The target was endoribonuclease YbeY from Bacillota, an enzyme involved in ribosomal RNA maturation.

Target sequence: MKTRIDIEGPDEVTALFSRPVKEVSESILARHETDDKDITVSFYLEFVDDEYMLEVNKTYRNMDKTTDVLSFPALNCKEGTIIYNKCDIDYENNELFLGDILIATSKIYSQAESYNHSPLRECVFLASHGLLHLLGYDHEDKRSEEVMLAIQEEVLKELNYER

Starting minibinder, 72 residues: QRRLTEREMRRFALFFAAYFRKYPKDSEAGREFRRAYRAFRRSENIREAYEELRRVYERYFSDFDEARLFFQ

The two are predicted to dock like this:
């Protein structure tokens, strides 16, 4: 499985976080292969300020209720199984787009301070959380939340982004 | 009626994407929209790509008005 991860935001933010986010995301995606090993799986992630996040959240109140990360799935994935039809495939680029993730930059720093760990660790934690939502994981009950957290903690530990 | 900023165009593109995800799942509208949305995401000319995306949305949902969304 090939990956394409498009990351946008202020230059100083993307300079700090783009590579760590790509590393963590690629590790997560490697655990969730499609039937087509040659397809490129992609998603979009943007670092935004609080004003932008507030405006988007007001528009999409039913999508993701957190103010630190919002996820906008393009597919109907379920519990890490990538579910798609032929119409979901971009044949010109051999690409399957998972959706969009928005991360509030200010929340990276404020939550890192609150949880007493690095901004880098907080950033990849939020990005992984958003990606798991694109992959159809939820946290509506305690068991689902524990599954998501276990995947995130394992990947962060493997890549040395632990507390 | 002013021209949309790049930020506003991205916001409305996400609105369209969320709507198509929830409303029509596997349809001609959905296929056409996803193609246009992928093109929007890859485009160096975001305004032109946004206008195409907007036209696709309006083809299937005739009551959309960006101005009304700004004043909600």
């Amino acid at each position: 499985m090939k990956t394409r991860i498009d990351i946008e935001g202020p230059d100083e933010v993307t300079a700090l976080f783009s590579r760590p986010v790509k590393e963590v995301s690629e590790s997560i995606l490697a655990r969730h292969e499609t039937d087509d090993k040659d397809i490129t799986v992609s998603f979009y992630l943007e670092f935004v300020d609080d004003e932008y996040m507030l405006e988007v959240n007001k528009t999409y109140r039913n999508m993701d209720k957190t103010t630190d990360v919002l996820s906008f799935p393009a597919l109907n994935c379920k519990e890490g199984t990538i579910i798609y039809n032929k119409c979901d495939i971009d044949y010109e680029n051999n690409e399957l787009f998972l959706g969009d993730i928005l991360i509030a930059t200010s929340k990276i720093y404020s939550q890192a301070e609150s949880y007493n760990h690095s901004p880098l660790r907080e950033c990849v934690f939020l990005a992984s959380h958003g990606l798991l939502h694109l992959l159809g994981y939820d946290h509506e009950d305690k068991r689902s939340e524990e599954v998501m957290l276990a995947i995130q903690e394992e990947v962060l530990k493997e890549l040395n982004y632990e507390r | 009626q002013r021209r949309l900023t790049e930020r506003e165009m991205r916001r409305f593109a996400l609105f369209f994407a969320a709507y198509f995800r929830k409303y029509p799942k596997d349809s001609e509208a959905g296929r056409e929209f996803r193609r246009a949305y992928r093109a929007f995401r890859r485009s160096e000319n975001i305004r032109e790509a946004y206008e195409e995306l907007r036209r696709v949305y309006e083809r299937y949902f005739s009551d959309f008005d960006e101005a009304r969304l700004f004043f909600q």

The site on YbeY combined a helical face (Y52, E55, V56, T59, Y60), strands bearing aromatic and acidic residues (Y44, F72, E95, F97, D100), and an acidic edge around C87, D88 and D90. In the starting design, binder helix 1 lay mainly against the helical face, while helix 2 met the strands and the edge. All structures and binding outcomes here were computed, not measured.

Each variant was built on the best design so far, the incumbent, and compared with it. Edits always refer to binder residues.

## Variant 1: F15→M/R21→H

Here F15→M/R21→H kept predicted binding steady, and the starting design stayed the incumbent. In helix 1, F15 had lain against target T59 and Y60, whereas M15 met E55, V56 and T59. Binder position 21 left target M63 and hydrogen-bonded to Y60. The pose shifted, bringing binder R38 to the backbone of target C87 but breaking the salt bridge from binder R7 to target D49. Gains and losses may have cancelled.

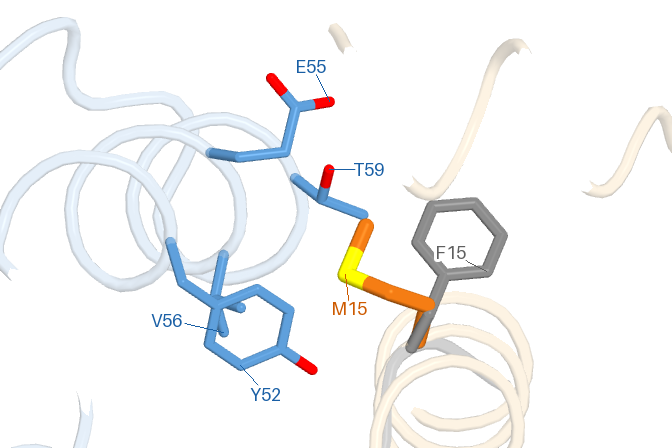
F15→M near target Y52, E55, V56 and T59, with the old binder laid onto the new pose, the old side chain gray, the new one orange and target residues blue. Throughout, dashed lines are the polar contacts of just the one model drawn; a bond that most other predictions lack is treated as absent in the text.

## Variant 2: L14→N/R31→Q

Carrying L14→N/R31→Q, the binder was probably weaker than the incumbent, and the pair was dropped. L14 in helix 1 had rested on target F72 and D100, and R31 in helix 2 on target C87. The variant could not be placed reliably. A polar asparagine might suit an aromatic neighbor less than leucine does, but this variant could not separate the edits.

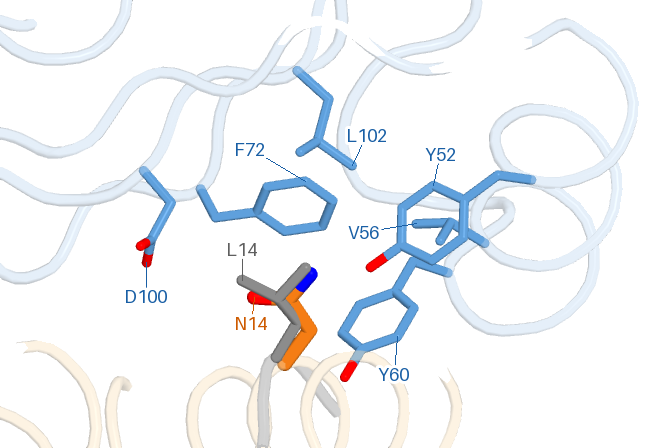
L14→N, laid onto the earlier design's pose, among target Y52, V56, Y60, F72, D100 and L102.

## Variant 3: Y37→I

The complex between the target and the Y37→I variant was predicted to be less tight than the incumbent's, so tyrosine stayed. From helix 2, Y37 had packed against target F97 and D100 and hydrogen-bonded to D100. Isoleucine lacks both the ring and the hydroxyl, a plausible cause, though there was no dependable pose to inspect.

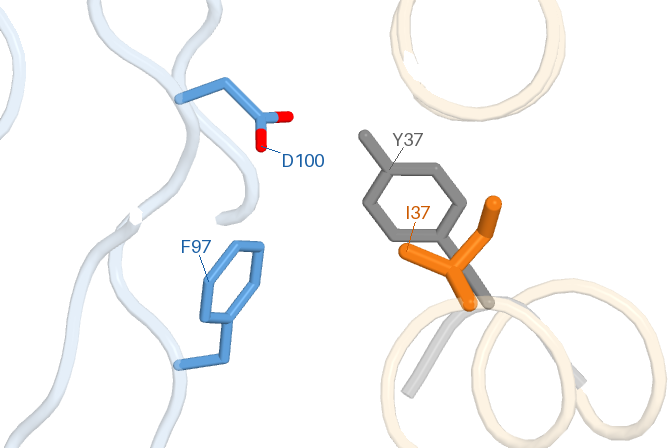
Y37→I beside target F97 and D100.

## Variant 4: D26→A/R41→T

The D26→A/R41→T variant looked like a worse binder than the incumbent in the predictions and was set aside. Binder loop residue D26 had only grazed target C87, while R41 in helix 2 had lain across target Y44 and F97 and formed a salt bridge with D100. Threonine is short and uncharged, so it could hardly do both, but two edits and an uncertain pose left the cause open.

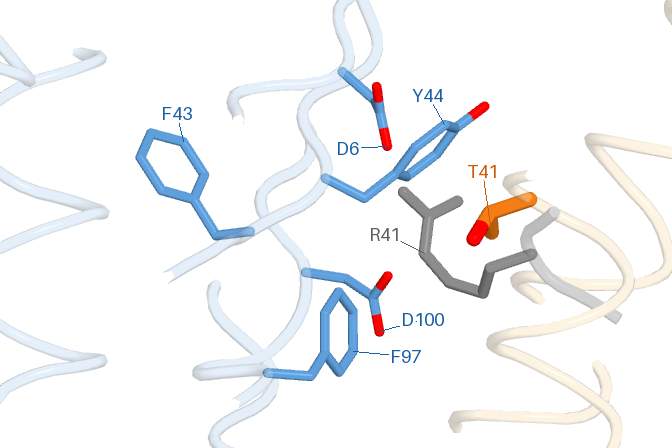
R41→T with target D6, F43, Y44, F97 and D100.

## Variant 5: F16→Y

With F16→Y, the design was expected to rank alongside the incumbent as a binder, and the edit was not kept. F16 in helix 1 had merely brushed target Y60, and tyrosine made no lasting contact. The added hydroxyl apparently found no partner at this peripheral position.

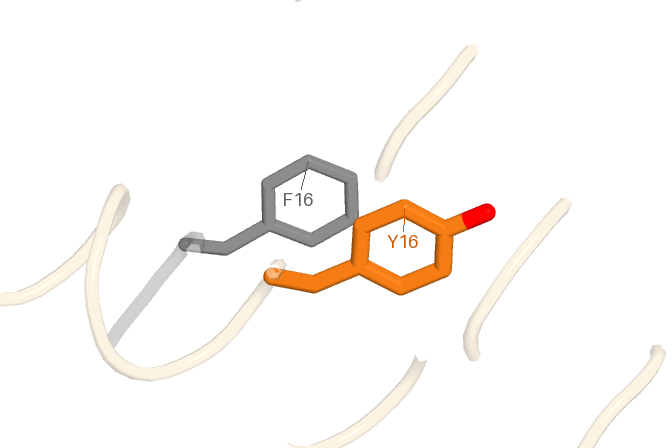
F16→Y, with no target residue close enough to draw.

## Variant 6: R11→Q/R38→F

Here R11→Q/R38→F lowered predicted binding, and the incumbent stood. R11 in helix 1 had formed a salt bridge with target E55, and R38 in helix 2 another with target D90. Removing two positive charges facing an acidic surface may have been costly, but no trustworthy pose emerged and neither edit could be blamed alone.

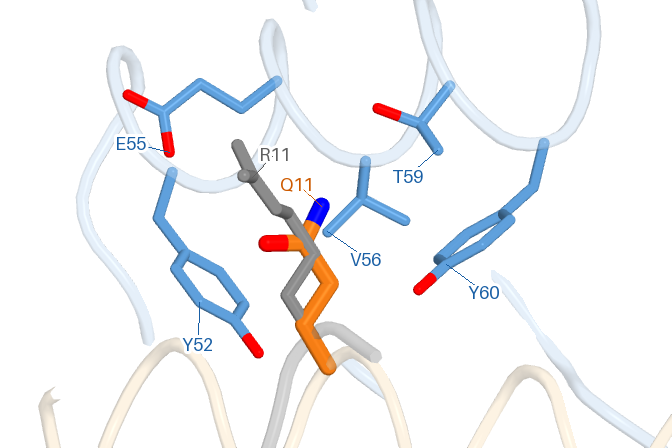
R11→Q near target Y52, E55, V56, T59 and Y60.

## Variant 7: R31→Q

Carrying R31→Q, the binder was predicted to be stronger than the incumbent and replaced it. Glutamine sat against target C87 just as arginine had, so the contacts did not explain the gain. Since R31→Q helped by itself, L14→N became the likely cause of the loss in variant 2.

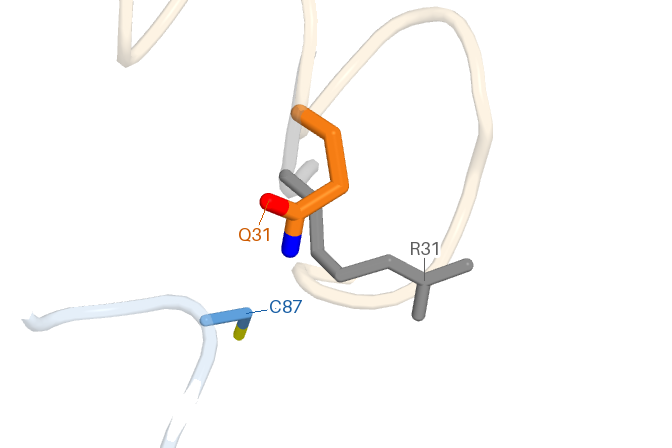
R31→Q next to target C87.

## Variant 8: R11→F/F15→M

The R11→F/F15→M variant formed a tighter modelled complex with the target than the incumbent did, and both edits were carried forward. Binder R11 had touched target Y52 and paired with E55. F11 gave up that salt bridge but packed against target Y52, E55, V56 and T59, with a backbone hydrogen bond to Y52. One turn along, M15 lost the backbone hydrogen bond to target Y60, still touched T59 and Y60, and added V56 and F72. Broader nonpolar coverage probably suited this face, though neither edit was tested alone.

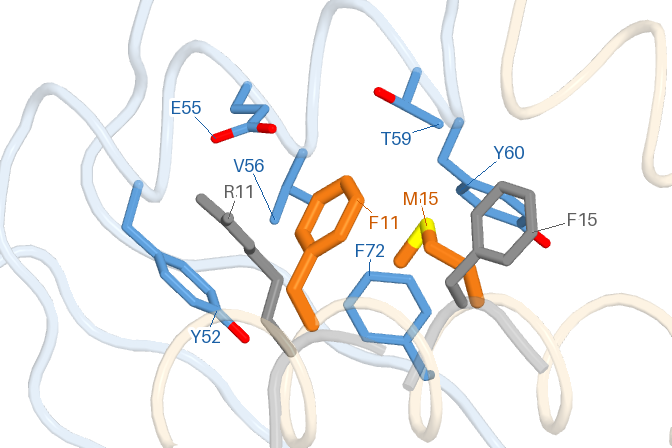
R11→F/F15→M against target Y52, E55, V56, T59, Y60 and F72.

## Variant 9: R21→H/S27→T

The R21→H/S27→T variant looked like a better binder in the calculations and became the incumbent. By this stage binder R21 had been touching target A74, bonding to the F72 backbone and pairing with D100. The more compact H21 instead lay against target P73 and A74 and hydrogen-bonded to the P73 backbone. Binder loop position 27 made no steady contact either way. Elsewhere, binder R38 left target D90 for F97 and the C87 backbone. The gain could not be assigned to one edit.

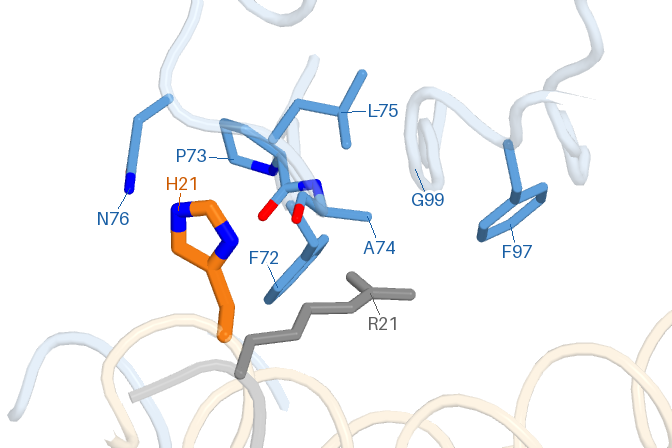
R21→H near target F72, P73, A74, L75, N76 and F97.

## Variant 10: R41→M

With R41→M, the design ranked below the incumbent in predicted binding and was discarded. Methionine preserved the packing against target Y44 and F97 but could not form the salt bridge with D100. Other contacts also rearranged, yet the result suggested that position 41 needed its charge as well as its length.

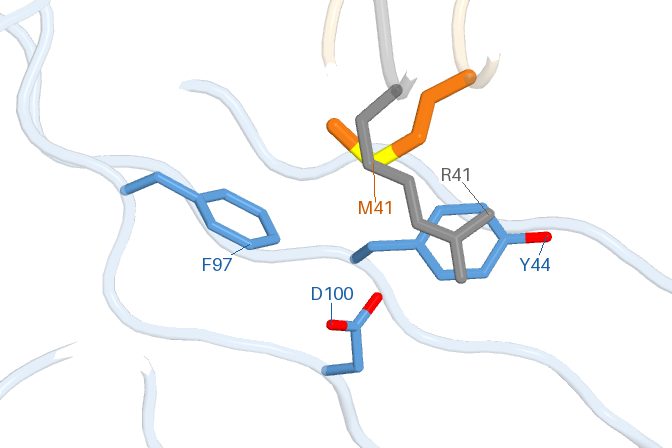
R41→M beside target Y44, F97 and D100.

## Variant 11: R7→E

Here R7→E left computed binding about level, and the incumbent was retained. Near the start of helix 1, glutamate still leaned on target Y52 but lost arginine's salt bridge with D49. Tolerance of a full charge reversal implied that this bridge contributed little.

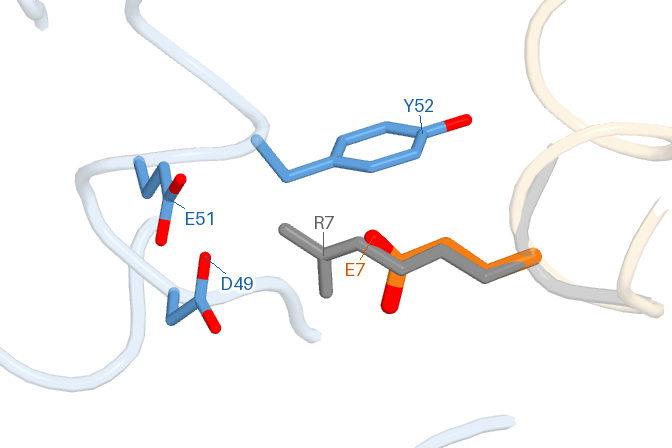
R7→E with target D49, E51 and Y52.

## Variant 12: A17→L

Carrying A17→L, the binder was expected to be weaker than the incumbent, so alanine stayed. A17 in helix 1 had made no steady contact, and leucine reached target F72 and A74. However, binder H21 lost its packing against A74, and binder K25 its packing against target C87 and D88. The extra bulk may have displaced more useful contacts than it made.

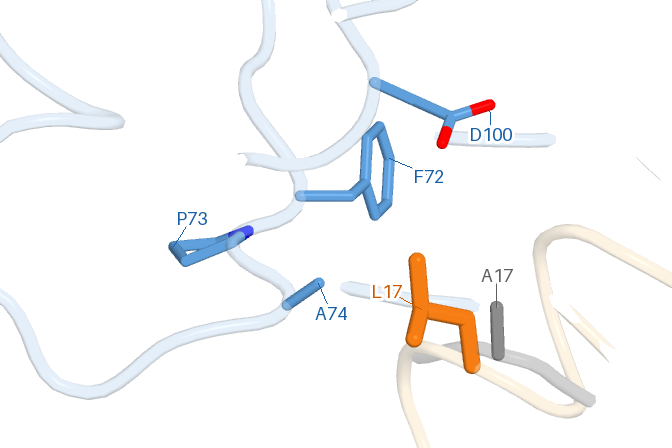
A17→L near target F72, P73, A74 and D100.

## Variant 13: D26→G

The complex between the target and the D26→G variant was computed to be looser than the incumbent's, and the edit was dropped. Aspartate had held no lasting contact, and glycine only skimmed target C87. Binder R38 lost its hydrogen bond to the C87 backbone and touched target D90. Glycine may have made the loop too flexible, though the contacts did not establish that.

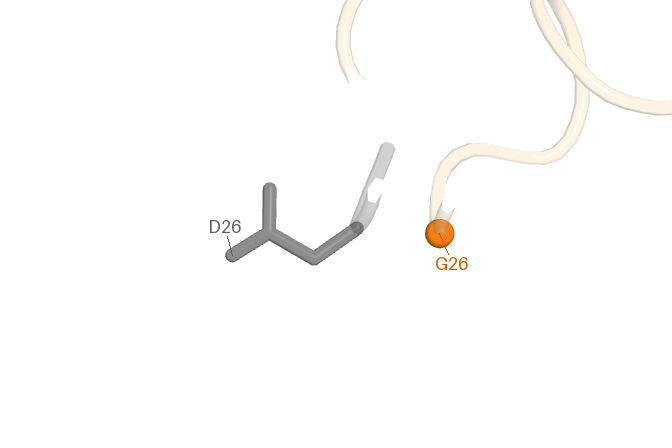
D26→G, with no target residue near enough to show.

## Variant 14: Y50→F/S62→G

The Y50→F/S62→G variant looked like a better binder as modelled and took over as incumbent. Neither position 50 in helix 3 nor loop position 62 held a steady target contact before or after. Binder F71 in helix 4 newly rested on target T59. An indirect effect on the binder's own packing was possible, with neither edit's share known.

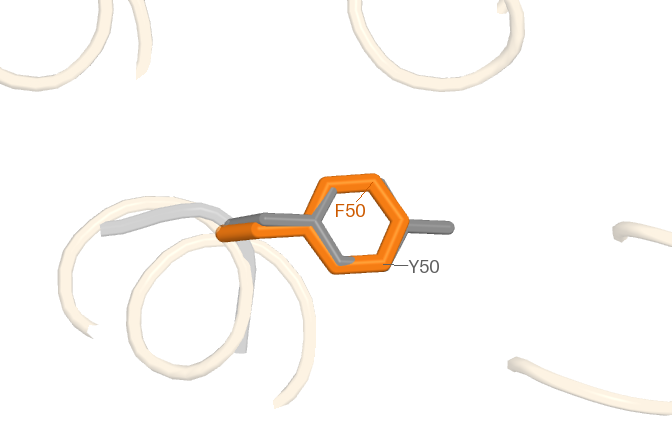
Y50→F, with no target residue within drawing range.

## Variant 15: E28→P

With E28→P, the binder likely ranked alongside the incumbent, which stayed in place. Neither residue engaged the target, and proline is often tolerated at the start of a helix, as here in helix 2. Binder R38 lost its hydrogen bond to the target C87 backbone, suggesting that this bond alone was not decisive.

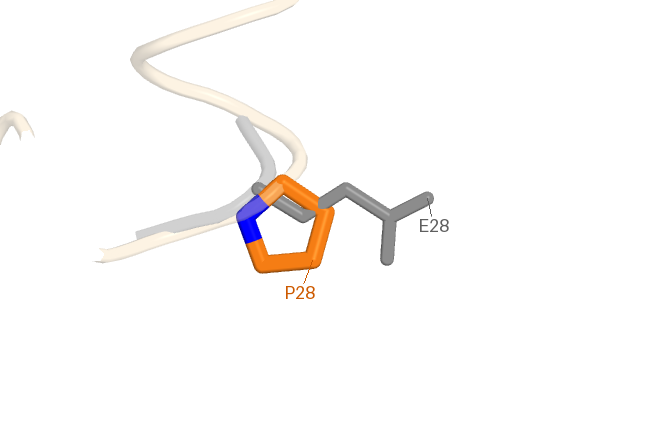
E28→P, with no target residue close enough to appear.

## Variant 16: K25→A/D26→G

Here K25→A/D26→G lowered predicted binding sharply, and both loop edits were rejected. Binder K25 had lain against target C87 and D88 and formed a salt bridge with D88. A25 hardly reached either, and G26 only grazed C87. New salt bridges from binder R34, R38 and R42 did not make up the difference. D26→G alone had cost less on an earlier incumbent, so losing the lysine probably added to the damage.

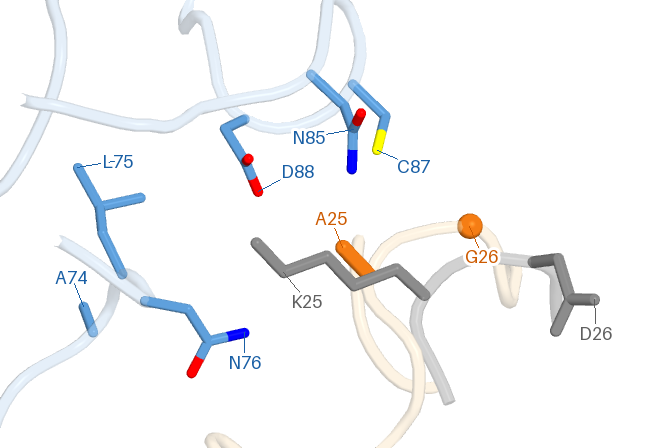
K25→A/D26→G near target A74, L75, N76, N85, C87 and D88.

## Variant 17: R38→K

Carrying R38→K, the binder was predicted to be far weaker than the incumbent, and arginine was kept. Lysine still touched target F97 but exchanged the hydrogen bond to the C87 backbone for a salt bridge with D90. Binder R41 also lost target F97, and binder R42 lost target N93. Charge alone was apparently insufficient, perhaps because arginine's flat guanidinium group helped organize this cluster of contacts.

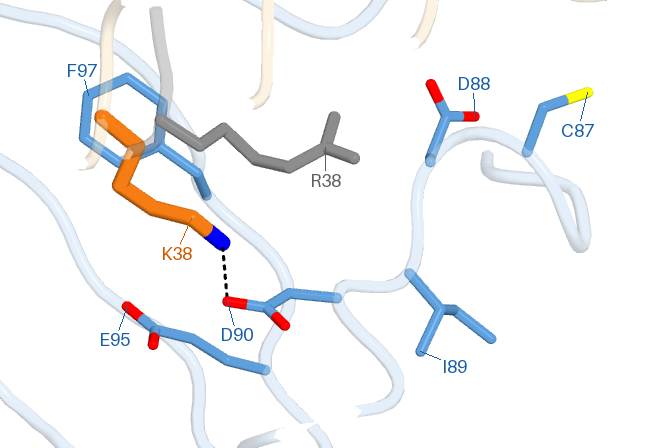
R38→K among target C87, D88, I89, D90, E95 and F97.

## Variant 18: R42→K

The R42→K variant was modelled as holding the target less tightly than the incumbent did and was not adopted. Like arginine, lysine at this helix 2 position paired with target E95 and sat against the similarly charged target R4. It lost the hydrogen bond and packing with target N93, which plausibly depended on arginine's longer reach and additional donors, although contacts shifted elsewhere too.

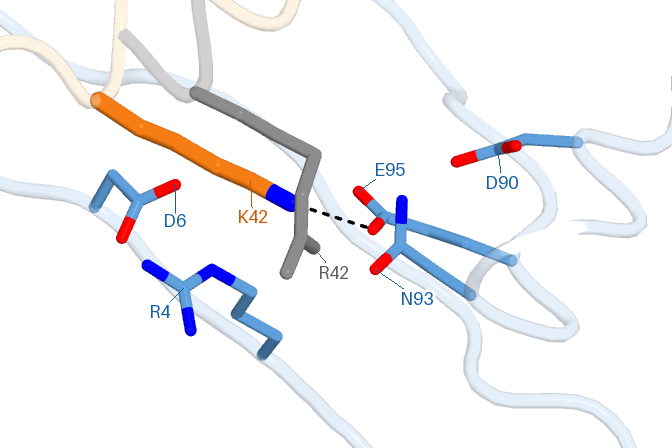
R42→K with target R4, D6, D90, N93 and E95.

## Variant 19: Y37→T/R38→K

The Y37→T/R38→K variant looked like a worse binder than the incumbent in the predictions, and neither edit was kept. T37 lost tyrosine's contacts with target F97 and D100, while K38 left F97 and the C87 backbone for salt bridges with target D90 and E95. The drop was smaller than with R38→K alone, which the contacts did not clearly explain, so no separate cost could be assigned to Y37→T.

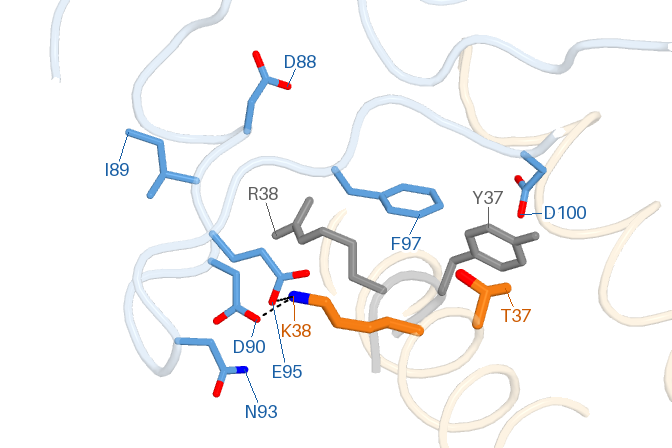
Y37→T/R38→K near target D88, D90, N93, E95, F97 and D100.

## The best design

The best design was variant 14, which carried R11→F/F15→M/R21→H/S27→T/R31→Q/Y50→F/S62→G. It was predicted to bind far better than the starting design, with a confidently modelled interface.

Final sequence: QRRLTEREMRFFALMFAAYFHKYPKDTEAGQEFRRAYRAFRRSENIREAFEELRRVYERYFGDFDEARLFFQ

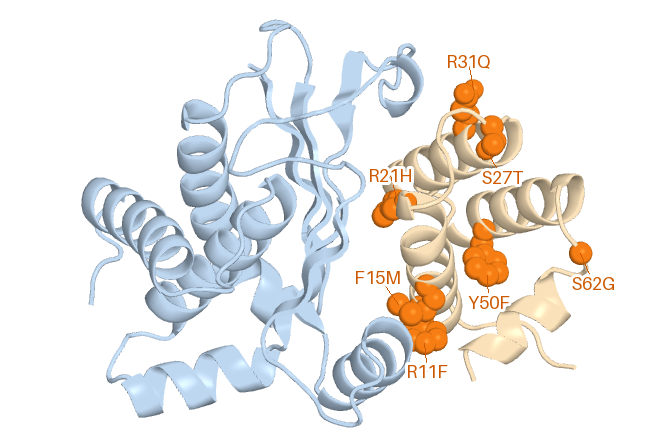
The whole final complex, with the target pale blue, the binder pale orange and side chains that differ from the start as orange spheres.

## What the target wanted

On helix 1, the predictions favored a nonpolar stripe of F11, L14, M15 and A18 over the target's helical face and F72, followed by H21 against target P73 and A74. The edits at 11, 15 and 21 were supported only in combinations. Binder position 17 did better small, while positions 7 and 16 tolerated the changes tried.

Toward the strands and acidic edge, the predictions favored side chains that both packed and made polar bonds: binder K25 at target D88, Y37 and R41 at target F97 and D100, R38 between target C87 and F97, and R42 at target N93 and E95. Positive charge was not preferred everywhere, since glutamine outranked arginine at binder position 31.

The predictions argued against asparagine at binder position 14, leucine at 17, glycine at 26, isoleucine at 37, and removing the charge at 41 or, probably, 25. They also disfavored the seemingly conservative swap of arginine for lysine at 42, and especially at 38.